# Side-chain preferences of a minibinder against an actinomycete ABM domain-containing protein

The site on this ABM domain-containing protein from Actinomycetes mixes two kinds of chemistry. Its helices and strands present aliphatic and aromatic side chains, while an adjoining loop is rich in glycine, serine and acidic residues. A binder has to cover the nonpolar surface while compensating any polar groups that it takes out of water.

Target sequence: MIIVAGHLLVDRHARAGYLDGCRAVVEQARAAEGCLDFAISPDLLDDGRINVYERWRDADSLHAFRGSGPSDEQSGEIASADVREFDTDAGRPAGG

The starting design is a 65-residue minibinder that meets the target with two helices: SEEYERRQRALEEGMQEVSERRERRRAAFEASGDRSPEAVAEYEAADREDRKLLAQLVWHYIWLQ

Predicted complex (target, then binder):
């Protein structure tokens, strides 16, 4: 199982537009074979922060999605990025 | 695959290089003390180009090839 998680920092006035440009990729990812979860979300407290969370069954599923083609709609600006891939087991439910 | 991992490492290195360059430019700008409109405009323009490049690298690293 692959977890992709982290955040992006953008100009706070550009965040809404950046997120709008991500709609297509979120829709495509959630329909992709092997995608278990996929979210790109505004941060609750920092108005220039975008949180990223993905869960994929295996590396092949993730790579197939990423190889499906580029999108030119997201040619905006990013001030920084810290997004990482983790190879994990399935985990257990938190709190039961 | 080794090819996927090599591509991902190259993108990570590019993102790190751009981030380090932005920090060096910021530090030099702060140390200069020059806040004329021309100096500010030059700094902001160079930083904007690096922010655009970072967005392209991140897009390929996270979402698409």
């Amino acid at each position: 199982m692959i977890i992709v998680a982290g955040h992006l920092l953008v100009d706070r006035h550009a965040r809404a537009g950046y997120l709008d440009g991500c709609r297509a990729v979120v829709e495509q990812a959630r329909a992709a074979e092997g995608c278990l979860d996929f979210a790109i979300s505004p941060d609750l407290l920092d108005d220039g922060r975008i949180n990223v969370y993905e869960r994929w069954r295996d590396a092949d599923s993730l790579h197939a999605f990423r190889g499906s083609g580029p999108s030119d709609e997201q040619s905006g600006e990013i001030a920084s990025a810290d997004v990482r891939e983790f190879d994990t087991d399935a985990g257990r439910p938190a709190g039961g | 695959s080794e090819e996927y991992e090599r591509r991902q490492r190259a993108l990570e290195e590019g993102m790190q290089e751009v981030s380090e360059r932005r920090e060096r430019r910021r530090a030099a700008f702060e140390a200069s003390g020059d806040r004329s409109p021309e100096a500010v405009a030059e700094y902001e323009a160079a930083d904007r180009e690096d922010r655009k490049l970072l967005a392209q690298l991140v897009w390929h690293y996270i979402w698409l090839q």

Everything said here about binding, structures and outcomes alike, comes from computational prediction rather than measurement. Each variant makes a substitution in the template, meaning the best design so far, and is compared with it.

## Y4->N

Asparagine in place of Y4, in the binder's first helix, gives a poorer predicted binder. In the template, the tyrosine lies against target H63 and hydrogen bonds to target R66 and E85. The variant cannot be placed reliably on the target, so its contacts are unknown. Asparagine can form hydrogen bonds, but it may be too short to reach these partners. The template keeps Y4.

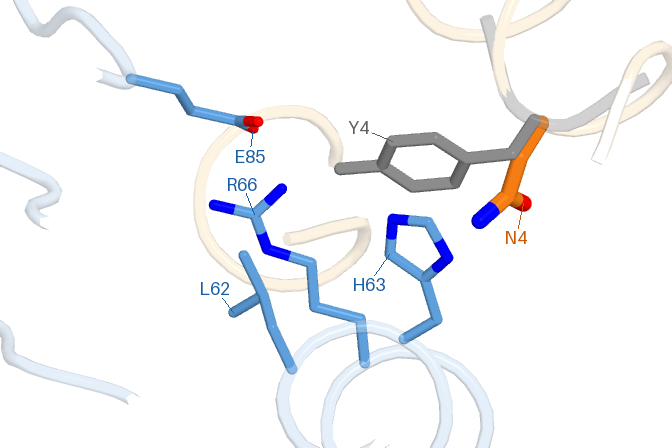
Y4->N laid onto the template's pose, with the old side chain in gray, the new one in orange, and target L62, H63, R66 and E85 in blue. Throughout, dashed lines are the polar contacts of just the one model drawn; the discussion ignores those that don't recur across predictions.

## Y4->I

With isoleucine at the same position, the modelled interaction gets weaker. Again the prediction settles on no trustworthy arrangement of the two chains. Isoleucine has neither a ring to lay against target H63 nor a hydroxyl to offer target R66 and E85, which suggests that nonpolar bulk alone cannot replace tyrosine. The starting design remains the template.

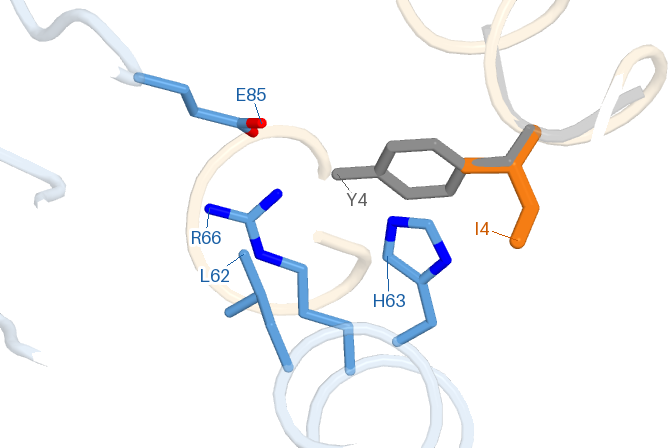
Y4->I superimposed on the template's pose, beside target L62, H63, R66 and E85.

## A55->H

Replacing A55 with histidine, in the binder's second helix, makes a far better predicted binder. Alanine touches only target E77 and I78. Histidine keeps both and extends along the target loop to Q74, S75 and G76. It also rests against target Y18 and hydrogen bonds to that residue and to the backbone of target Q74. Nearby, binder W59 gains contact with target Y18.

The imidazole ring probably suits this spot because it fills space while offering nitrogens to the polar groups around it. This variant becomes the template.

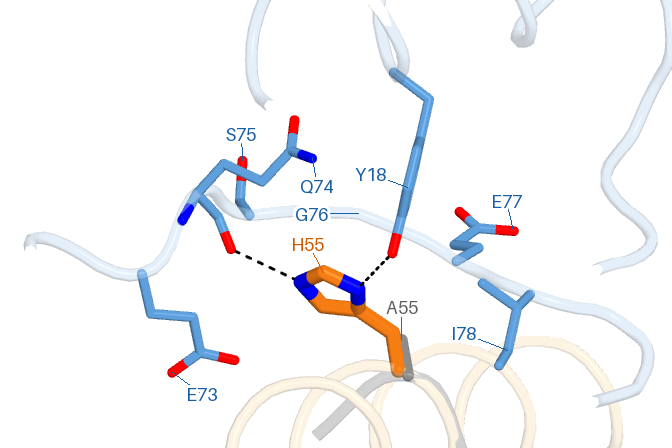
A55->H with target Y18 and the target loop from E73 to I78.

## V58->I

Exchanging binder V58 for isoleucine leaves the modelled interaction about as strong as before. From the second helix, both side chains sit against target I78 and A81, so the added carbon finds no new partner. Binder L64 picks up contacts with target G69 and P70, to no evident benefit. The template retains valine.

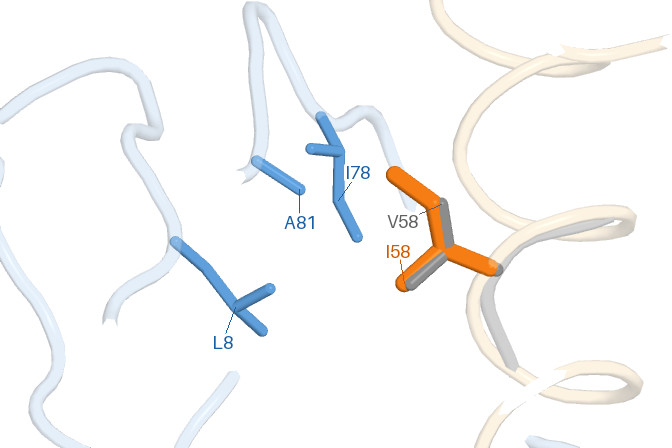
V58->I near target L8, I78 and A81.

## I62->L

The modelled interaction gets stronger when binder I62, near the end of the second helix, becomes leucine. Both residues touch target V83 and make a backbone hydrogen bond to target R66, while binder W59 loses its contact with target Y18. These contacts do not explain the gain. Leucine branches farther from the backbone and generally suits helices better than isoleucine, which may contribute. L62 is carried forward with H55.

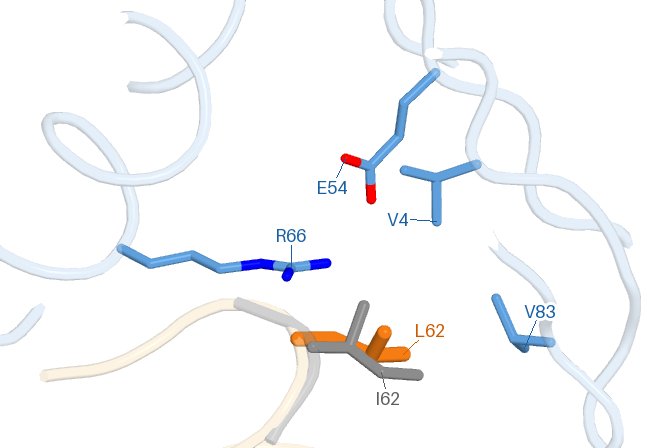
I62->L among target V4, E54, R66 and V83.

## Q56->I

Isoleucine at binder position 56 produces a far poorer predicted binder. The template's glutamine, in the second helix, lies against E73 of the target loop, whereas the variant has no dependable binding pose. A polar amide is plausibly a better neighbour for that carboxylate than a branched hydrocarbon, although this contact alone hardly accounts for so large a drop. Q56 stays.

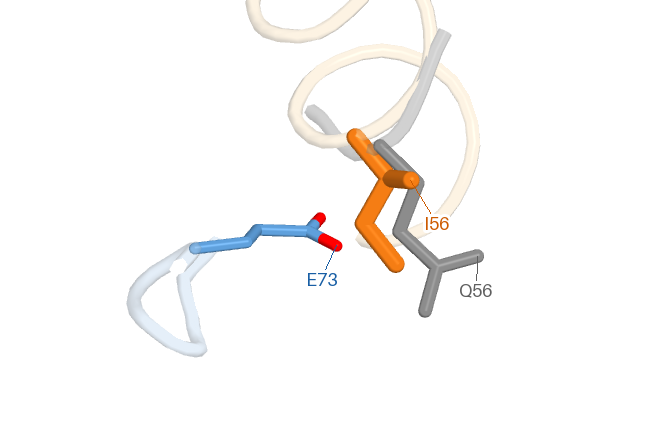
Q56->I overlaid on the template's pose, next to target E73.

## L64->G

Changing L64 to glycine, in the binder's C-terminal tail, yields a better predicted binder. Leucine rests on target P70 and S71, while glycine only grazes target R66 and G69. Elsewhere, the backbone of binder Y61 gains a hydrogen bond to target R66.

Glycine can adopt backbone angles that are costly for other residues, so it may let the end of the helix settle against the arginine. That could be worth more than the leucine's contact with the loop. The template now carries A55->H/I62->L/L64->G.

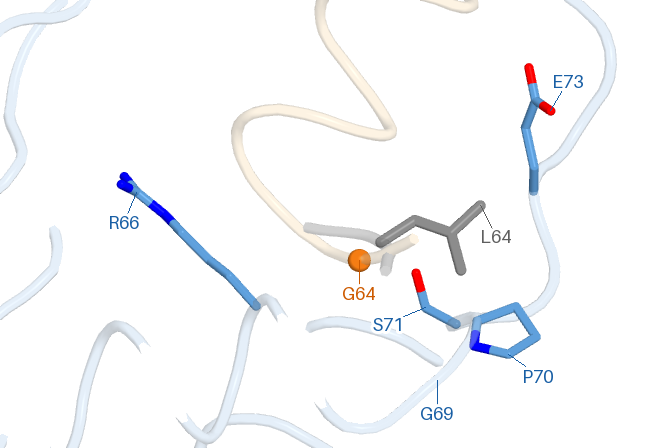
L64->G with target R66, G69, P70, S71 and E73.

## L62->Y

Tyrosine in place of binder L62 weakens the modelled interaction. The ring keeps the contact with target V83, reaches target V4 and hydrogen bonds to the backbone of V83, and binder L54 now touches target S80. However, target R66 loses its hydrogen bonds to binder Y4 and to the binder backbone at positions 61 and 62. Binder V58 also parts from target A81.

The larger side chain seems to win its new contacts by disturbing a more valuable arrangement around the arginine. Leucine remains in the template.

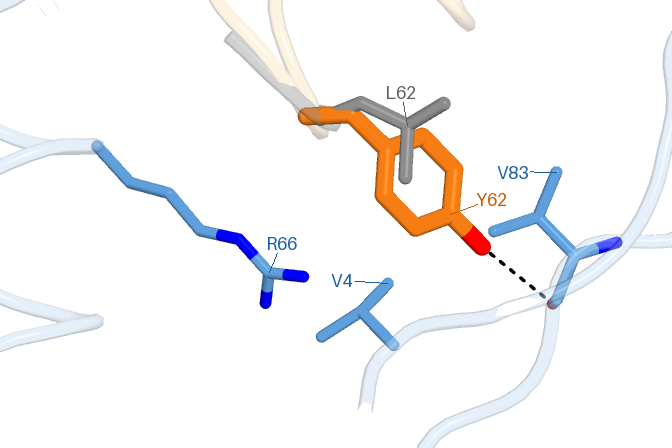
L62->Y beside target V4, R66 and V83.

## H55->Y

The variant with tyrosine at binder position 55 is a much poorer predicted binder. Tyrosine still covers target Y18 and the loop from Q74 to I78, but it lacks histidine's hydrogen bonds to target Y18 and the Q74 backbone. Binder Q56 now bonds to that backbone, while target E73 loses both its contact with binder W59 and its hydrogen bond with binder H60.

An aromatic ring alone appears insufficient here. Tyrosine is longer and puts its polar group at the far tip, so it probably misses histidine's partners and crowds the loop. The template keeps H55.

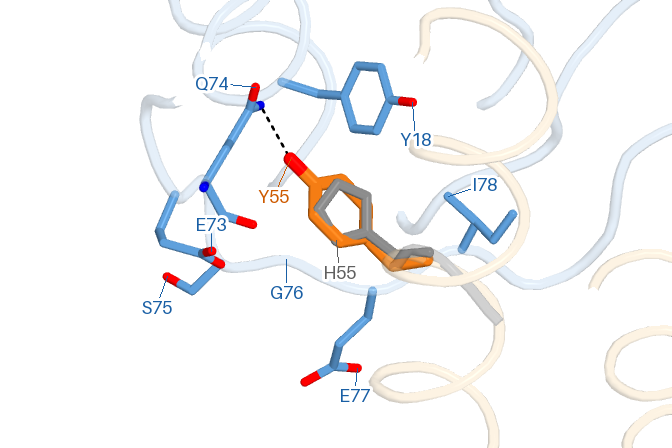
H55->Y with target Y18 and target residues E73 through I78.

## R51->Y

When binder R51, in the second helix, becomes tyrosine, the modelled interaction gets far weaker. Arginine forms a salt bridge with target E77 and lies against target I78 and A79, and its backbone hydrogen bonds to that of I78. Tyrosine touches all of these residues but makes neither polar link. Contact alone is apparently not enough to hold this stretch of the target, and the substitution is not kept.

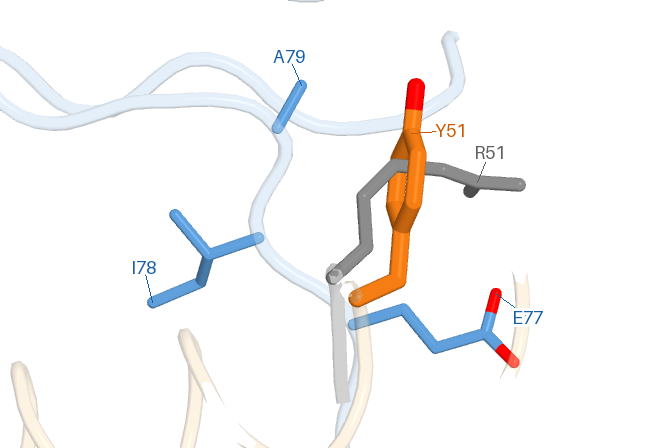
R51->Y alongside target E77, I78 and A79.

## R51->K

Lysine at binder position 51 gives about as good a predicted binder as the template. It contacts target E77, I78 and A79 and preserves the backbone hydrogen bond with I78, although no salt bridge is modelled.

Set beside the tyrosine variant, this suggests that the salt bridge itself is dispensable. What may matter is a flexible, positively charged side chain that lets the two backbones meet. With no clear gain, arginine stays.

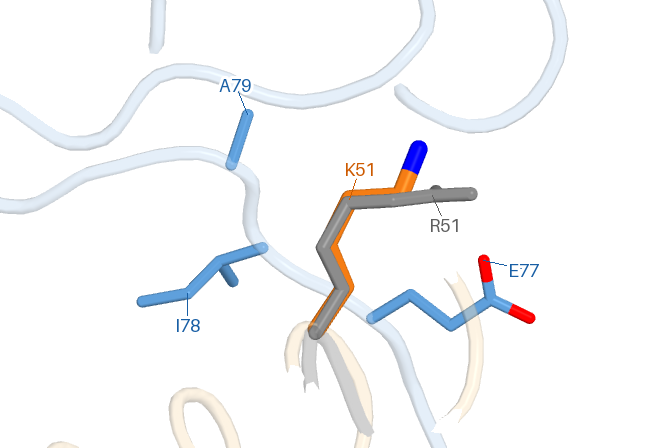
R51->K alongside target E77, I78 and A79.

## K52->R

Substituting arginine for binder K52 makes little difference to the modelled interaction. Lysine, in the second helix, already touches target E77, and arginine adds a salt bridge to it. Binder W59 gains contact with target Y18, and binder W63 with target F65. Since E77 already pairs with binder R51, another salt bridge may add little beyond its cost in lost hydration. The template is unchanged.

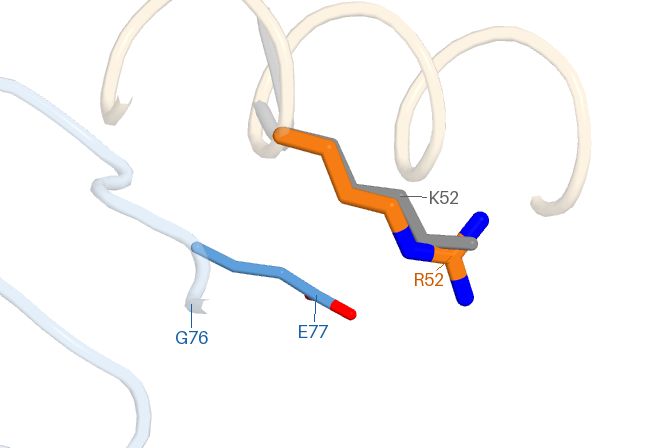
K52->R near target G76 and E77.

## H55->A

Returning binder position 55 to alanine results in a poorer predicted binder. Its contacts shrink to target E77 and I78, and the hydrogen bonds to target Y18 and the Q74 backbone disappear. The backbone of binder Y61 also loses its bond to target R66.

The drop is smaller than with tyrosine, consistent with an underfilled space costing less than an ill-fitting ring. Histidine, the only one of the three to make those hydrogen bonds to Y18 and Q74, is retained.

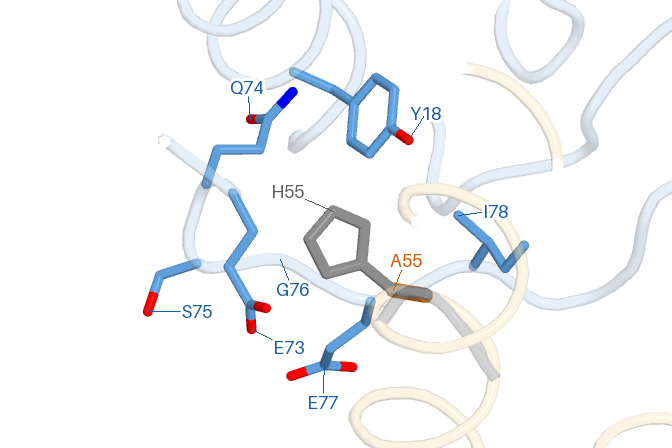
H55->A with target Y18 and the target's E73 to I78 segment.

## L62->D

Aspartate at binder position 62 makes the modelled interaction much weaker. The backbone hydrogen bond to target R66 survives and a salt bridge to that arginine appears, but the contact with target V83 is lost. A short, charged side chain probably leaves the nonpolar strand surface uncovered and is costly to dehydrate beside it. The ion pair does not appear to compensate, and the template keeps leucine.

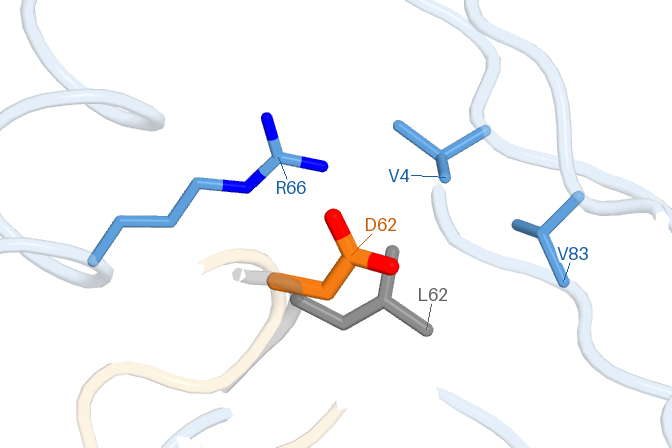
L62->D beside target V4, R66 and V83.

## Q56->P

A poorer predicted binder results from replacing binder Q56 with proline. Glutamine's contact with target E73 goes, and proline finds no consistent partner. Binder R51 also loses its salt bridge with target E77.

Proline lacks a backbone amide hydrogen and may distort the helix. Isoleucine fares worse still, however, so the shared problem may be the loss of a flexible polar side chain beside the acidic loop. Glutamine remains.

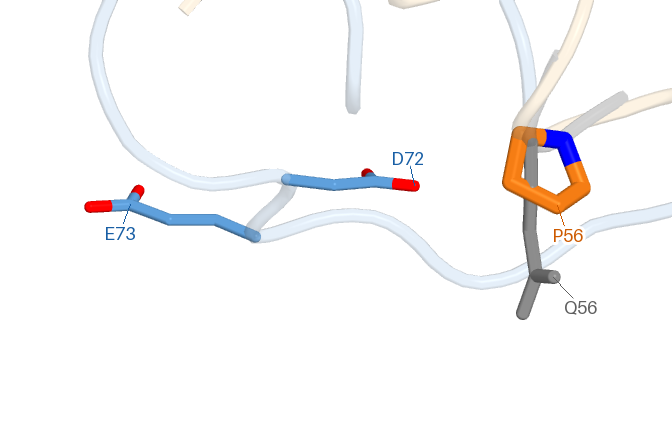
Q56->P next to target D72 and E73.

## Y4->W

The modelled interaction gets weaker with tryptophan at binder position 4. In the current template, tyrosine lies against target H63 and R66 and hydrogen bonds to R66. Tryptophan keeps only the H63 contact, although binder W59 gains one with target Y18. Together with the asparagine and isoleucine variants, this suggests that the position needs both a ring and a suitably placed hydroxyl. Y4 is kept.

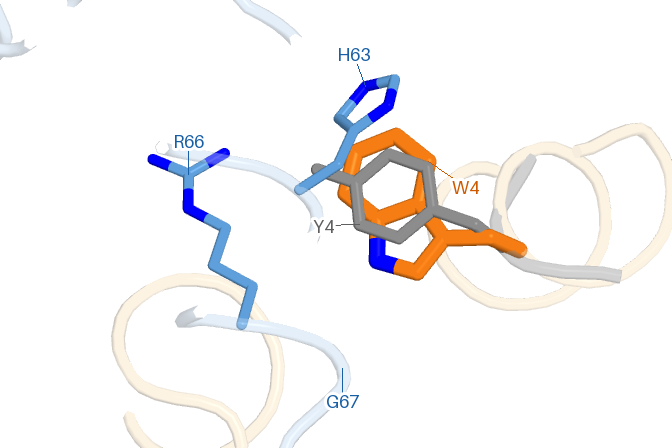
Y4->W with target H63, R66 and G67.

## V58->M

With methionine in place of binder V58, predicted binding is essentially unchanged. The longer, more flexible side chain meets target I78 and A81, just as valine and isoleucine do. This patch seems to accept several nonpolar shapes without rewarding extra size, and valine stays in the template.

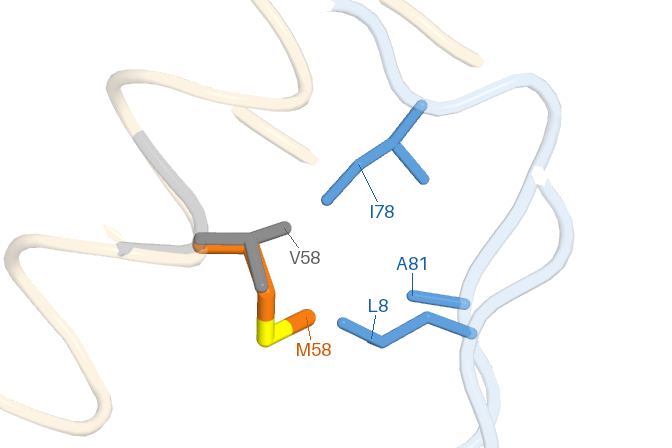
V58->M near target L8, I78 and A81.

## A55->H/I62->L/L64->G

The best design of the series carries A55->H/I62->L/L64->G. It is a far better predicted binder than the starting design, and its interface is modelled with confidence.

Final sequence: SEEYERRQRALEEGMQEVSERRERRRAAFEASGDRSPEAVAEYEAADREDRKLLHQLVWHYLWGQ

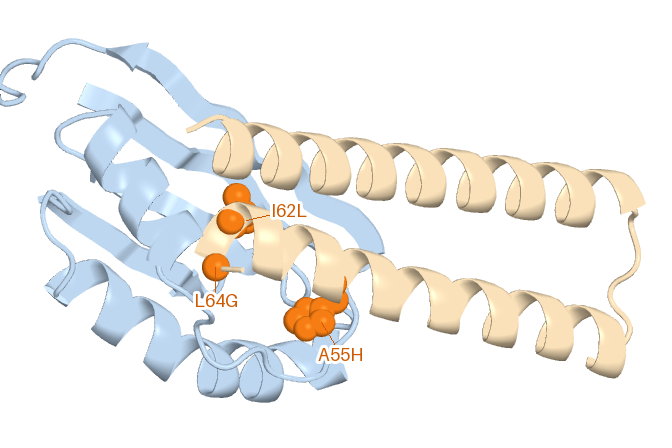
The whole final complex, with the target in pale blue, the binder in pale orange and the substitutions A55->H/I62->L/L64->G as orange spheres.

## What this target wants from a binder

Along the target's acidic loop, the predictions favor well-placed polar groups. Histidine at binder position 55 brings the largest gain, linking target Y18 with the Q74 backbone. Binder position 51 takes arginine or lysine, both of which preserve the backbone hydrogen bond to target I78, and position 56 does best with glutamine beside target E73.

Around target R66, the predictions favor tyrosine at binder position 4, leucine at 62 against target V83, and glycine at 64. This combination leaves Y4 and the end of the binder's second helix hydrogen bonded to the arginine. On the nonpolar surface, valine, isoleucine and methionine serve about equally at binder position 58. Binder W59 covers target C22 and V25, and binder W63 covers target V25, F38, I40 and V52, though no variant tests either tryptophan.

The substitutions to avoid, on these predictions, are tyrosine at binder positions 51, 55 or 62, alanine at 55, aspartate at 62, isoleucine or proline at 56, and asparagine, isoleucine or tryptophan at 4. Extra bulk or an added salt bridge does not reliably strengthen the modelled interaction, especially when it displaces an existing hydrogen bond or nonpolar contact.